The target was an SdiA-regulated family protein, or possibly one domain of it. The site comprised strands near its C-terminus, an adjoining hydrophobic surface and the surrounding loops.

Target sequence: MQEISGLVYYNGKFIAQNDEEGRLYEISLHTDKPYPSWKFAKSGDYEEVVHTDMDWYVLKSNGTLYRVFDMFTDSTSSQQFKLKLKGGKEFEAAFFDKRKQSIVIICKDCAYDDDKGVTSAFSFDLNTLEFNEKPVFQVSLDEISKIGKESTKRFRPSAAAVHPTENRIYVLSSINRMLVIIDFDGKVKEVHHLDHKIFRQPEGITFAPNGDMYISNEANDQSMANILKFTYHPAR

Starting minibinder, 82 residues: MKRRKVDVFVIPPYKGEDEDDDRVASASAELEYDDENLEEAIEEAVEELKEQLEEQFGVDLDDYDDDFEDMVKAHLNGEDFR

Folding the sequences together gives this model.
């Protein structure tokens, strides 16, 4: 059974990864599963794919980033970069900050956040190829609660994507059943509640350049794996 | 009267978990509705999606009516997304 845990819109197709194989897959109307694909690393717990201006990166749940070399070739490989953070840490969401030329990874469950009322995000600088060990921003649980009009004591991001034209980050949480929209300082702008009966396992989010949003859902016994497209409607 | 485009990409069902042909298919429907006709509009969108996908795969998708209904409702749940 296919489990897509990361999704990126790229050149009219999707680049995706599942949560165990160390492979990136191309998904299109004319591509058989699991074909074509590129192995970048050994099997592991991979959670998100990010495309920067130059390279592909894959997030492992422990906060390790894999820089992918020679993507789309038989010689695909990778290099690892690890976040040094004490205590338990788990990450499932990441995005590219084009202005800062960094990759931002967002805690799903980090001991660093215990009793602080926040969800921390950490940056990886693409120019130095180093993590900053201090958060680049922190998302307030109180802000999520107030704007979402429902008490939220833990926020557990599953995926994130940057809106191409509105300068905002869409943070998807399957566990919280929320789509939380933040700015690049981590300030909460909107909270959208997702009905769990109809968004059963939303695990990936990405945008086309025109603003169209795509959310992927995993299959279960009663449903097909799918990607739902939400057509962009600029505010008026 | 509101209009919302419902666009989906699916991995079609095959016999069991082993698949010999793993195509990704797309379908599109338009949901045109108000408070008085929403349930009927959902049913029409479901049939539009099914017809397109059944034609593409050459298989009967009648067992997935609830799944298609959930896909349509997800677009309604997301109507406030910009």
């Amino acid at each position: 059974m296919q489990e897509i845990s990361g999704l990126v819109y790229y050149n009219g197709k999707f680049i995706a990864q599942n949560d165990e194989e160390g492979r990136l897959y191309e998904i299109s109307l004319h591509t058989d599963k699991p074909y074509p694909s590129w192995k970048f690393a050994k099997s592991g717990d991979y959670e998100e794919v990010v495309h920067t201006d130059m390279d592909w990166y894959v997030l492992k749940s422990n906060g390790t980033l894999y820089r992918v070399f020679d993507m789309f070739t038989d010689s695909t490989s990778s290099q690892q970069f690890k976040l040094k953070l004490k205590g338990g840490k788990e990450f499932e969401a990441a995005f590219f900050d084009k202005r800062k030329q960094s990759i931002v990874i967002i805690c799903k469950d980090c001991a660093y956040d215990d009793d602080k009322g926040v969800t921390s995000a950490f940056s990886f600088d693409l120019n130095t190829l180093e993590f900053n060990e201090k958060p680049v921003f922190q998302v307030s649980l109180d802000e999520i609660s107030k704007i979402g009009k429902e008490s939220t004591k833990r926020f557990r991001p599953s995926a994130a994507a940057v809106h191409p034209t509105e300068n905002r980050i869409y943070v998807l949480s399957s566990i919280n059943r929320m789509l939380v929209i933040i700015d690049f300082d981590g300030k909460v702008k909107e909270v959208h509640h997702l009905d769990h009966k109809i968004f059963r396992q939303p695990e990936g989010i990405t945008f086309a350049p025109n603003g169209d949003m795509y959310i992927s859902n995993e299959a279960n016994d009663q449903s097909m794996a799918n990607i739902l497209k939400f057509t962009y409607h600029p505010a008026r | 009267m509101k209009r919302r485009k419902v666009d989906v990409f699916v991995i079609p069902p095959y016999k069991g978990e082993d698949e010999d042909d793993d195509r990704v298919a797309s379908a599109s429907a338009e949901l045109e509705y108000d408070d008085e006709n929403l349930e009927e509009a959902i049913e029409e969108a479901v049939e539009e999606l099914k017809e397109q996908l059944e034609e593409q795969f050459g298989v009967d998708l009648d067992d997935y009516d609830d799944d298609f209904e959930d896909m349509v409702k997800a677009h309604l749940n997301g109507e406030d997304f910009r």

All structures and binding effects described here were inferred by computation, not observed in experiments.

The binder's first strand paired with the backbone of target A225, I227 and K229. Its second helix ran from target M224 past I198 and F199, placing binder F81 among target L179, H192, L194, M213 and F230. Each variant was made by editing the current lead, the best binder up to that point.

## Variant 1

The predicted effect of I11V+P13I+R82K was strongly negative. Binder I11 had made a backbone hydrogen bond with target A225, P13 had rested on target M224, and R82 had formed a salt bridge with target E166. The variant could not be placed reliably, leaving the cause unresolved, and the starting design remained the current lead.

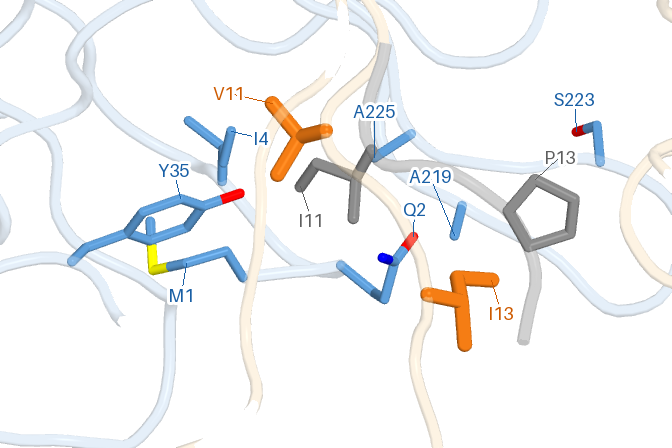
I11V and P13I near target Q2, S223 and A225, with old side chains gray, new ones orange and target residues blue. These views use one predicted model apiece and draw its polar contacts as dashes; the text counts only contacts that most of the models share.

## Variant 2

F68Y+D70E+K73Q+R82P was expected to reduce affinity and was dropped. Binder D70 had paired with target R200, whereas E70 lay near the like-charged target D195. Q73 lost target I198, and P82 exchanged the salt bridge for packing on target I181 and H192. Poorer charge pairing may have contributed, although the whole binder also shifted.

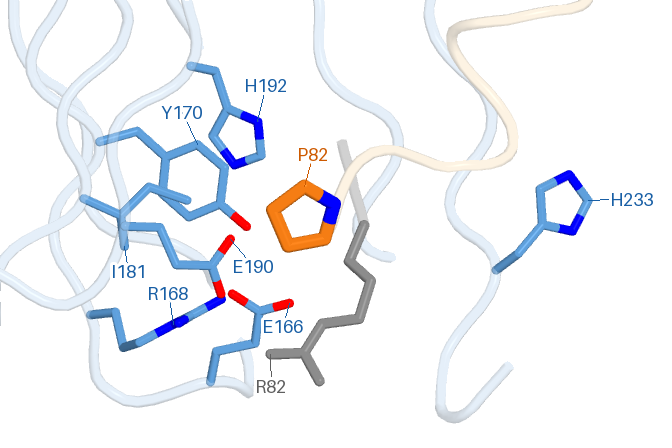
R82P with target E166, R168, I181 and H192.

## Variant 3

For V8W+F9M+S26W, a large reduction in affinity was expected. Binder V8 had lain against target L228, and F9 against target L29, Y214 and I227. No dependable binding mode emerged, perhaps because two bulky tryptophans were hard to accommodate on the binder's strands.

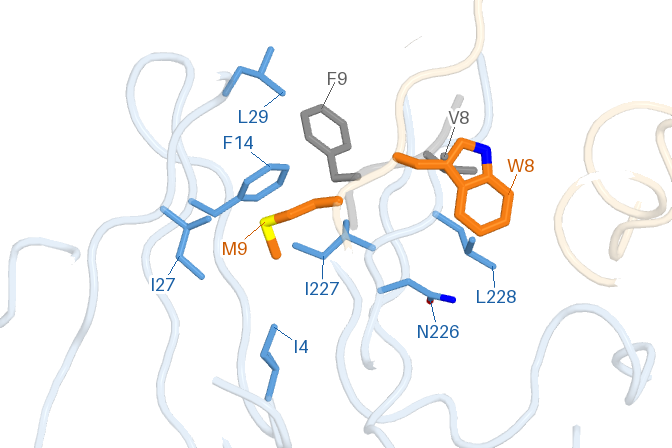
F9M and V8W beside target L29, I227 and L228.

## Variant 4

F9Y+F68M+F81L had a negative predicted effect. Binder Y9 preserved the contacts of F9, but M68 no longer held target M224, and L81 lost target F230 while keeping its other partners. Replacing two aromatic rings plausibly thinned the hydrophobic contact along the helix.

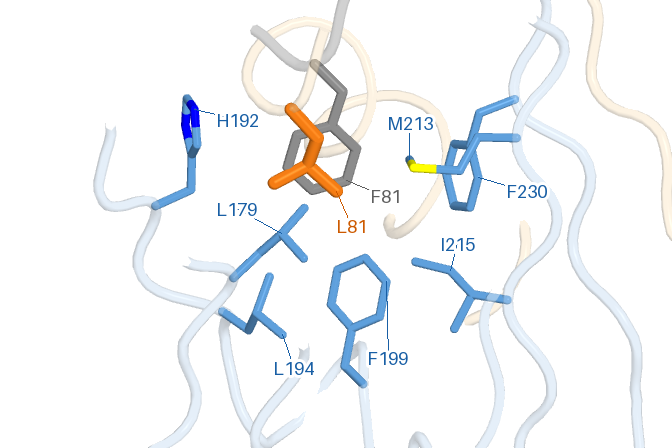
F81L among target L179, L194, M213 and F230.

## Variant 5

D7N+A25G+D67E+F81R was expected to reduce affinity sharply, and it yielded no trustworthy complex. Binder D67 had hydrogen-bonded to the backbone of target M224, a geometry that a longer glutamate might miss. Arginine at binder position 81 also brought charge to a largely nonpolar patch. Neither explanation was tested alone.

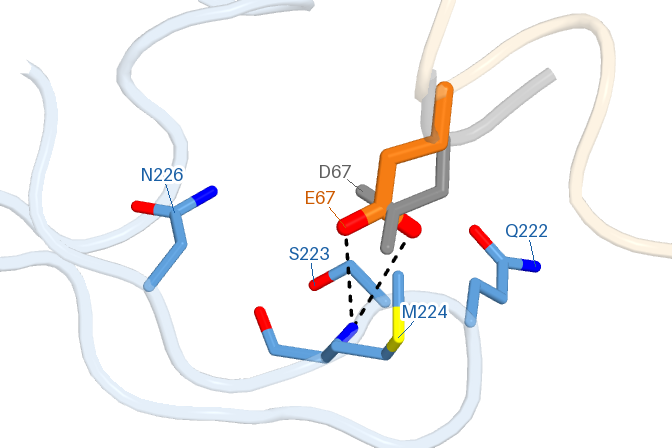
D67E beside target Q222, S223, M224 and N226.

## Variant 6

With D7E+D70N+F81D, the predicted effect was strongly negative. The binder's placement became uncertain. Neutral N70 could not retain the salt bridge to target R200, and burying an aspartate against target L179, L194 and M213 would probably have meant a costly loss of hydration.

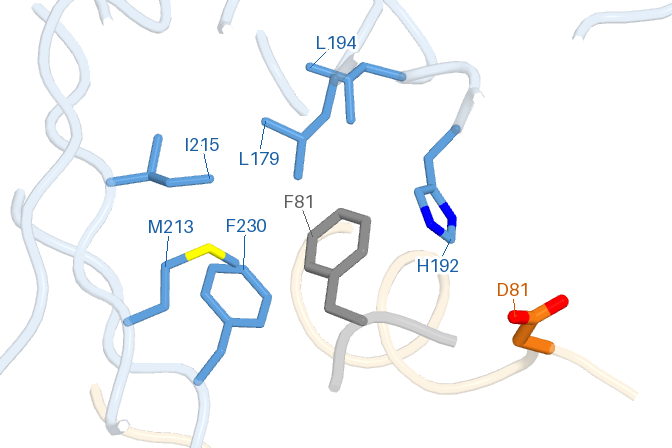
F81D overlaid on the earlier pose, with target L179, L194, M213 and F230.

## Variant 7

A large negative effect was predicted for F9R+E19I+Y64H+A74E. Charged residues replaced binder F9 and A74, whose partners had included target I227 and F199, respectively. That mismatch was a plausible cause, but no reliable structure was available to support it.

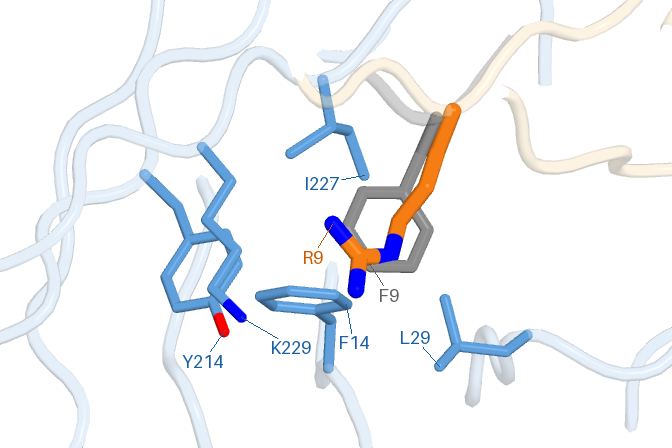
F9R near target F14, L29, Y214 and I227.

## Variant 8

F9H+Y64L+A74V was expected to reduce affinity greatly. Histidine offered a more polar ring to target Y214 and I227, leucine removed an aromatic partner of target M224, and valine added branching beside target F199. Without a well-defined complex, these possible costs could not be separated.

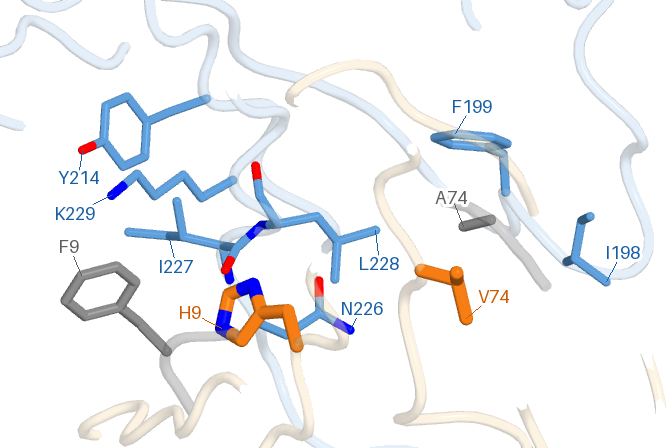
F9H and A74V overlaid on the earlier pose, with target F199, Y214 and I227.

## Variant 9

The predicted effect of R23E+F68Y+R82L was neutral. Binder Y68 still lay on target M224, and E23 remained peripheral. L82 traded the salt bridge for packing against target Y170, M213, F230 and Y232, while binder F81 lost target F230. Gains and losses apparently balanced, and the edits were not kept.

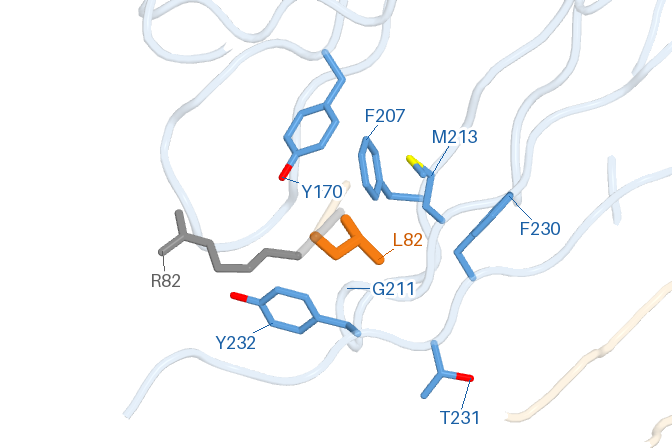
R82L with target Y170, M213, F230 and Y232.

## Variant 10

V24S+D70N+F81Q carried a strongly negative predicted effect. The edits removed the binder's valine on target I27, its charge opposite target R200 and its ring in the hydrophobic patch. No credible arrangement resulted, so the contacts could not show which loss mattered.

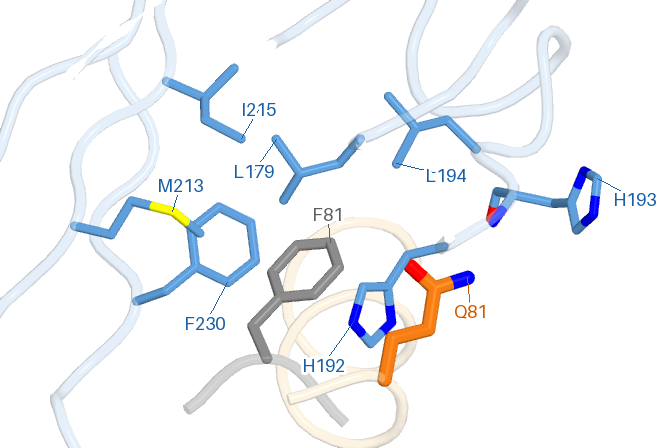
F81Q overlaid on the earlier pose, with target L179, H192 and F230.

## Variant 11

Reduced affinity was expected from D67M+M71Q+H75S. Binder M67 packed on target R200, S223 and M224 but lost the aspartate's hydrogen bond, while Q71 gained one to target N226. Binder H75 had contacted target L228, F230 and the K229 backbone, whereas the short S75 had no lasting partner. Binder D7 also released target K229, suggesting a looser hold on that strand. The starting design was still the current lead.

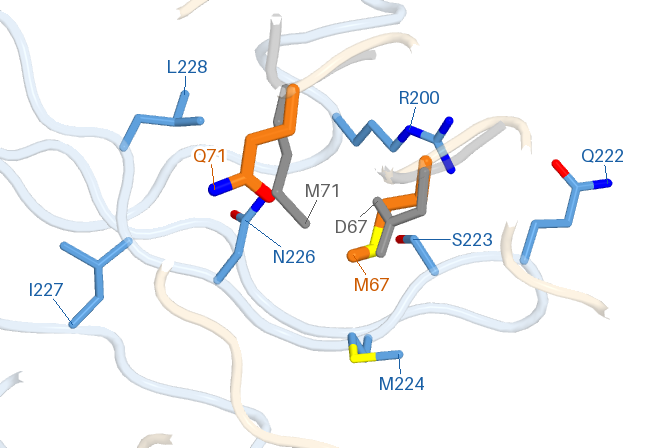
D67M and M71Q near target R200, M224, N226 and L228.

## Variant 12

F9I+N77Q+G78L was expected to enhance affinity and became the current lead. Binder G78 had only grazed target F230, but L78 packed against both target F199 and F230, plausibly filling an empty nonpolar space. I9 kept the strand pairing and exchanged target L29 for F14. Q77 retained the hydrogen bond to the backbone of target D195 and reached target L194. The three edits together prevailed even though binder F81 lost target L179, L194 and M213.

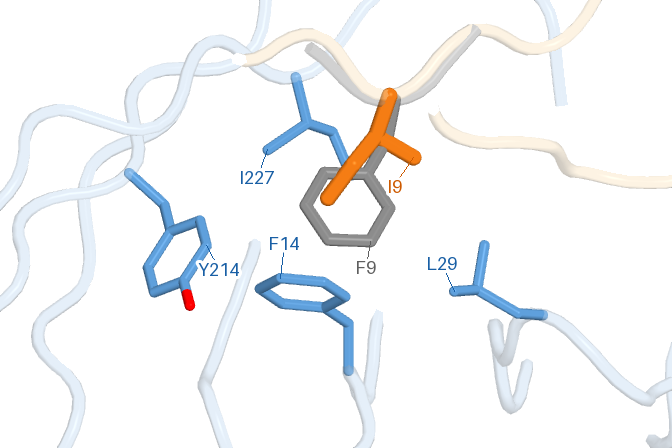
F9I among target F14, L29, Y214 and I227.

## Variant 13

For V10A+D21E+V24S, the predicted effect was positive, and all three edits were carried forward. Binder V24 had rested on target I27 and Y35; S24 instead hydrogen-bonded to the backbone of target S28 and T31. Binder S26 gained backbone pairing with target L29, and E21 touched target D32. A10 remained marginal, while its neighbour I11 gained packing on target A225 and I227. The target loop seemed well suited to polar backbone recognition.

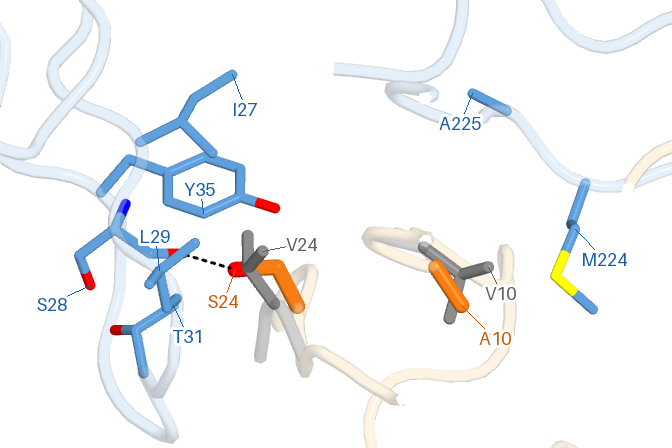
V24S and V10A with target I27, S28, T31 and A225.

## Variant 14

R4L+E21D+D22W+D70N had a positive predicted effect and took over as the current lead. Binder W22 spanned target Q2 and Y35, where aspartate had reached only Y35. N70 kept its contact with target I198 and added a hydrogen bond to the backbone of target K197; D70 had no salt bridge left to lose in this background. L4 made no persistent contact and D21 merely brushed target P34, so the broad indole and the amide were the likelier contributors.

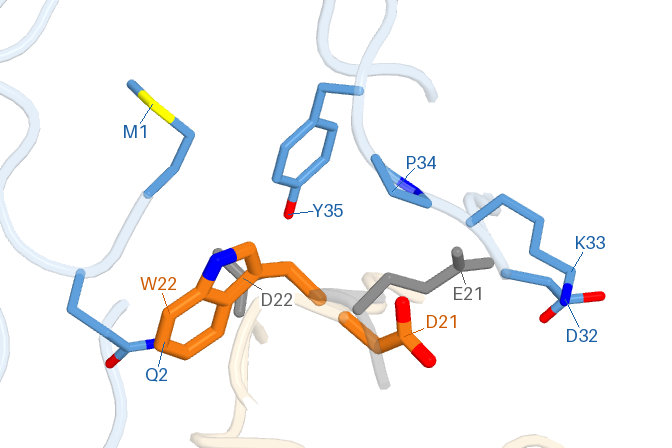
D22W and E21D beside target Q2, D32, P34 and Y35.

## Variant 15

P13A+F68M+F81N was expected to reduce affinity and was not retained. Binder A13 contacted target Q2 in place of M224, and binder D67 and M71 also lost their packing on target M224. M68 stayed marginal. N81 hydrogen-bonded through its backbone to target H192 but gave up target L179. Lost nonpolar contact in both regions may have outweighed the new interactions.

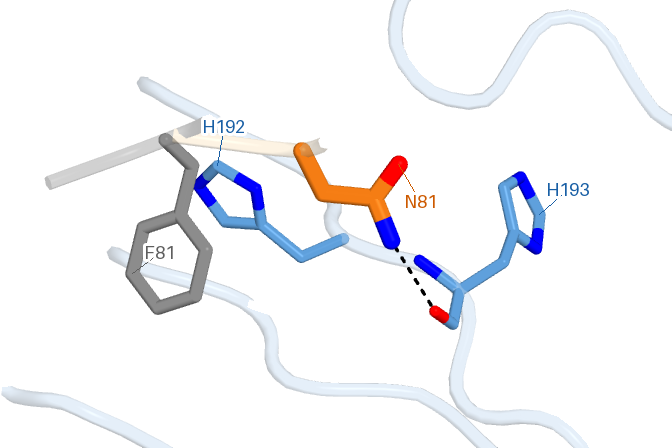
F81N near target H192 and H193, with the old binder overlaid on the new pose.

## Variant 16

The effect predicted for Y64R+D67F+F81Q was large and negative. Binder Y64 had covered target S223 and M224, whereas R64 scarcely reached M224. F67 packed on that loop but could supply neither the salt bridge to target R200 nor the hydrogen bond to the M224 backbone. Q81 bonded to the backbone of target H193 and lost target L179. The losses probably compounded one another.

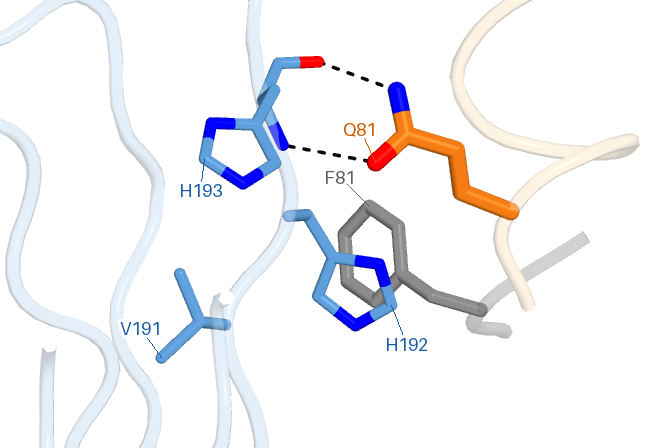
F81Q near target V191, H192 and H193, with the old binder overlaid on the new pose.

## Variant 17

P13G+Y64R+F68H was expected to reduce affinity severely. All three binder positions had bordered target M224, with P13 and Y64 packed against it. The variant had no reliable placement, possibly because a flexible glycine and two polar side chains dismantled the methionine's nonpolar surroundings.

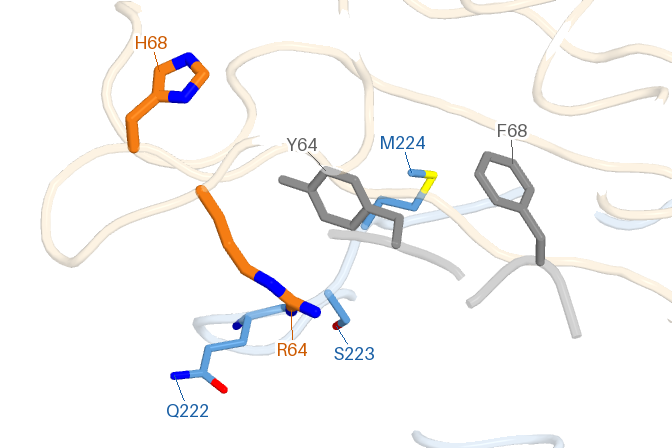
Y64R and F68H overlaid on the earlier pose, with target Q222, S223 and M224.

## The resulting design

Variant 14 was the best design overall and was expected to enhance affinity greatly over the start. It carried R4L+F9I+V10A+D22W+V24S+D70N+N77Q+G78L, with position 21 restored to aspartate.

Final sequence: MKRLKVDVIAIPPYKGEDEDDWRSASASAELEYDDENLEEAIEEAVEELKEQLEEQFGVDLDDYDDDFENMVKAHLQLEDFR

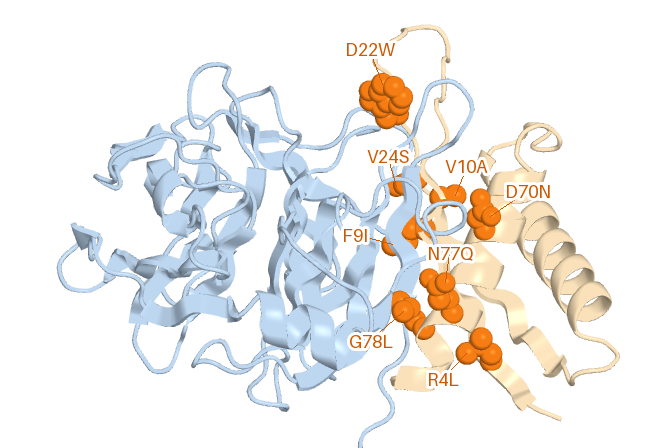
The final complex, with the target pale blue, the binder pale orange and side chains differing from the start as orange spheres.

## What the predictions favored

The predictions favored a binder strand paired through positions 7, 9 and 11 with target K229, I227 and A225, with hydrophobic side chains such as valine at 8 and isoleucine at 9. Along the helix, they favored binder M71, A74, H75 and L78 over target F199, L228 and F230, flanked by amides at 70 and 77 that bonded to target backbone. Binder P13 and Y64 covered target M224, while D67 engaged its backbone and target R200. Toward the target's N-terminus, the preferred combination included a large aromatic at binder position 22 and a small hydrogen-bond donor at 24.

The predictions disfavored variants with polar or charged replacements for binder F81, arginine or histidine at 9, replacements for P13, Y64 or D67, or serine at 75. Because every variant combined several edits, these preferences remained inferences: V24S and D70N both appeared in a strongly disfavored variant alongside F81Q, yet both belonged to the final design.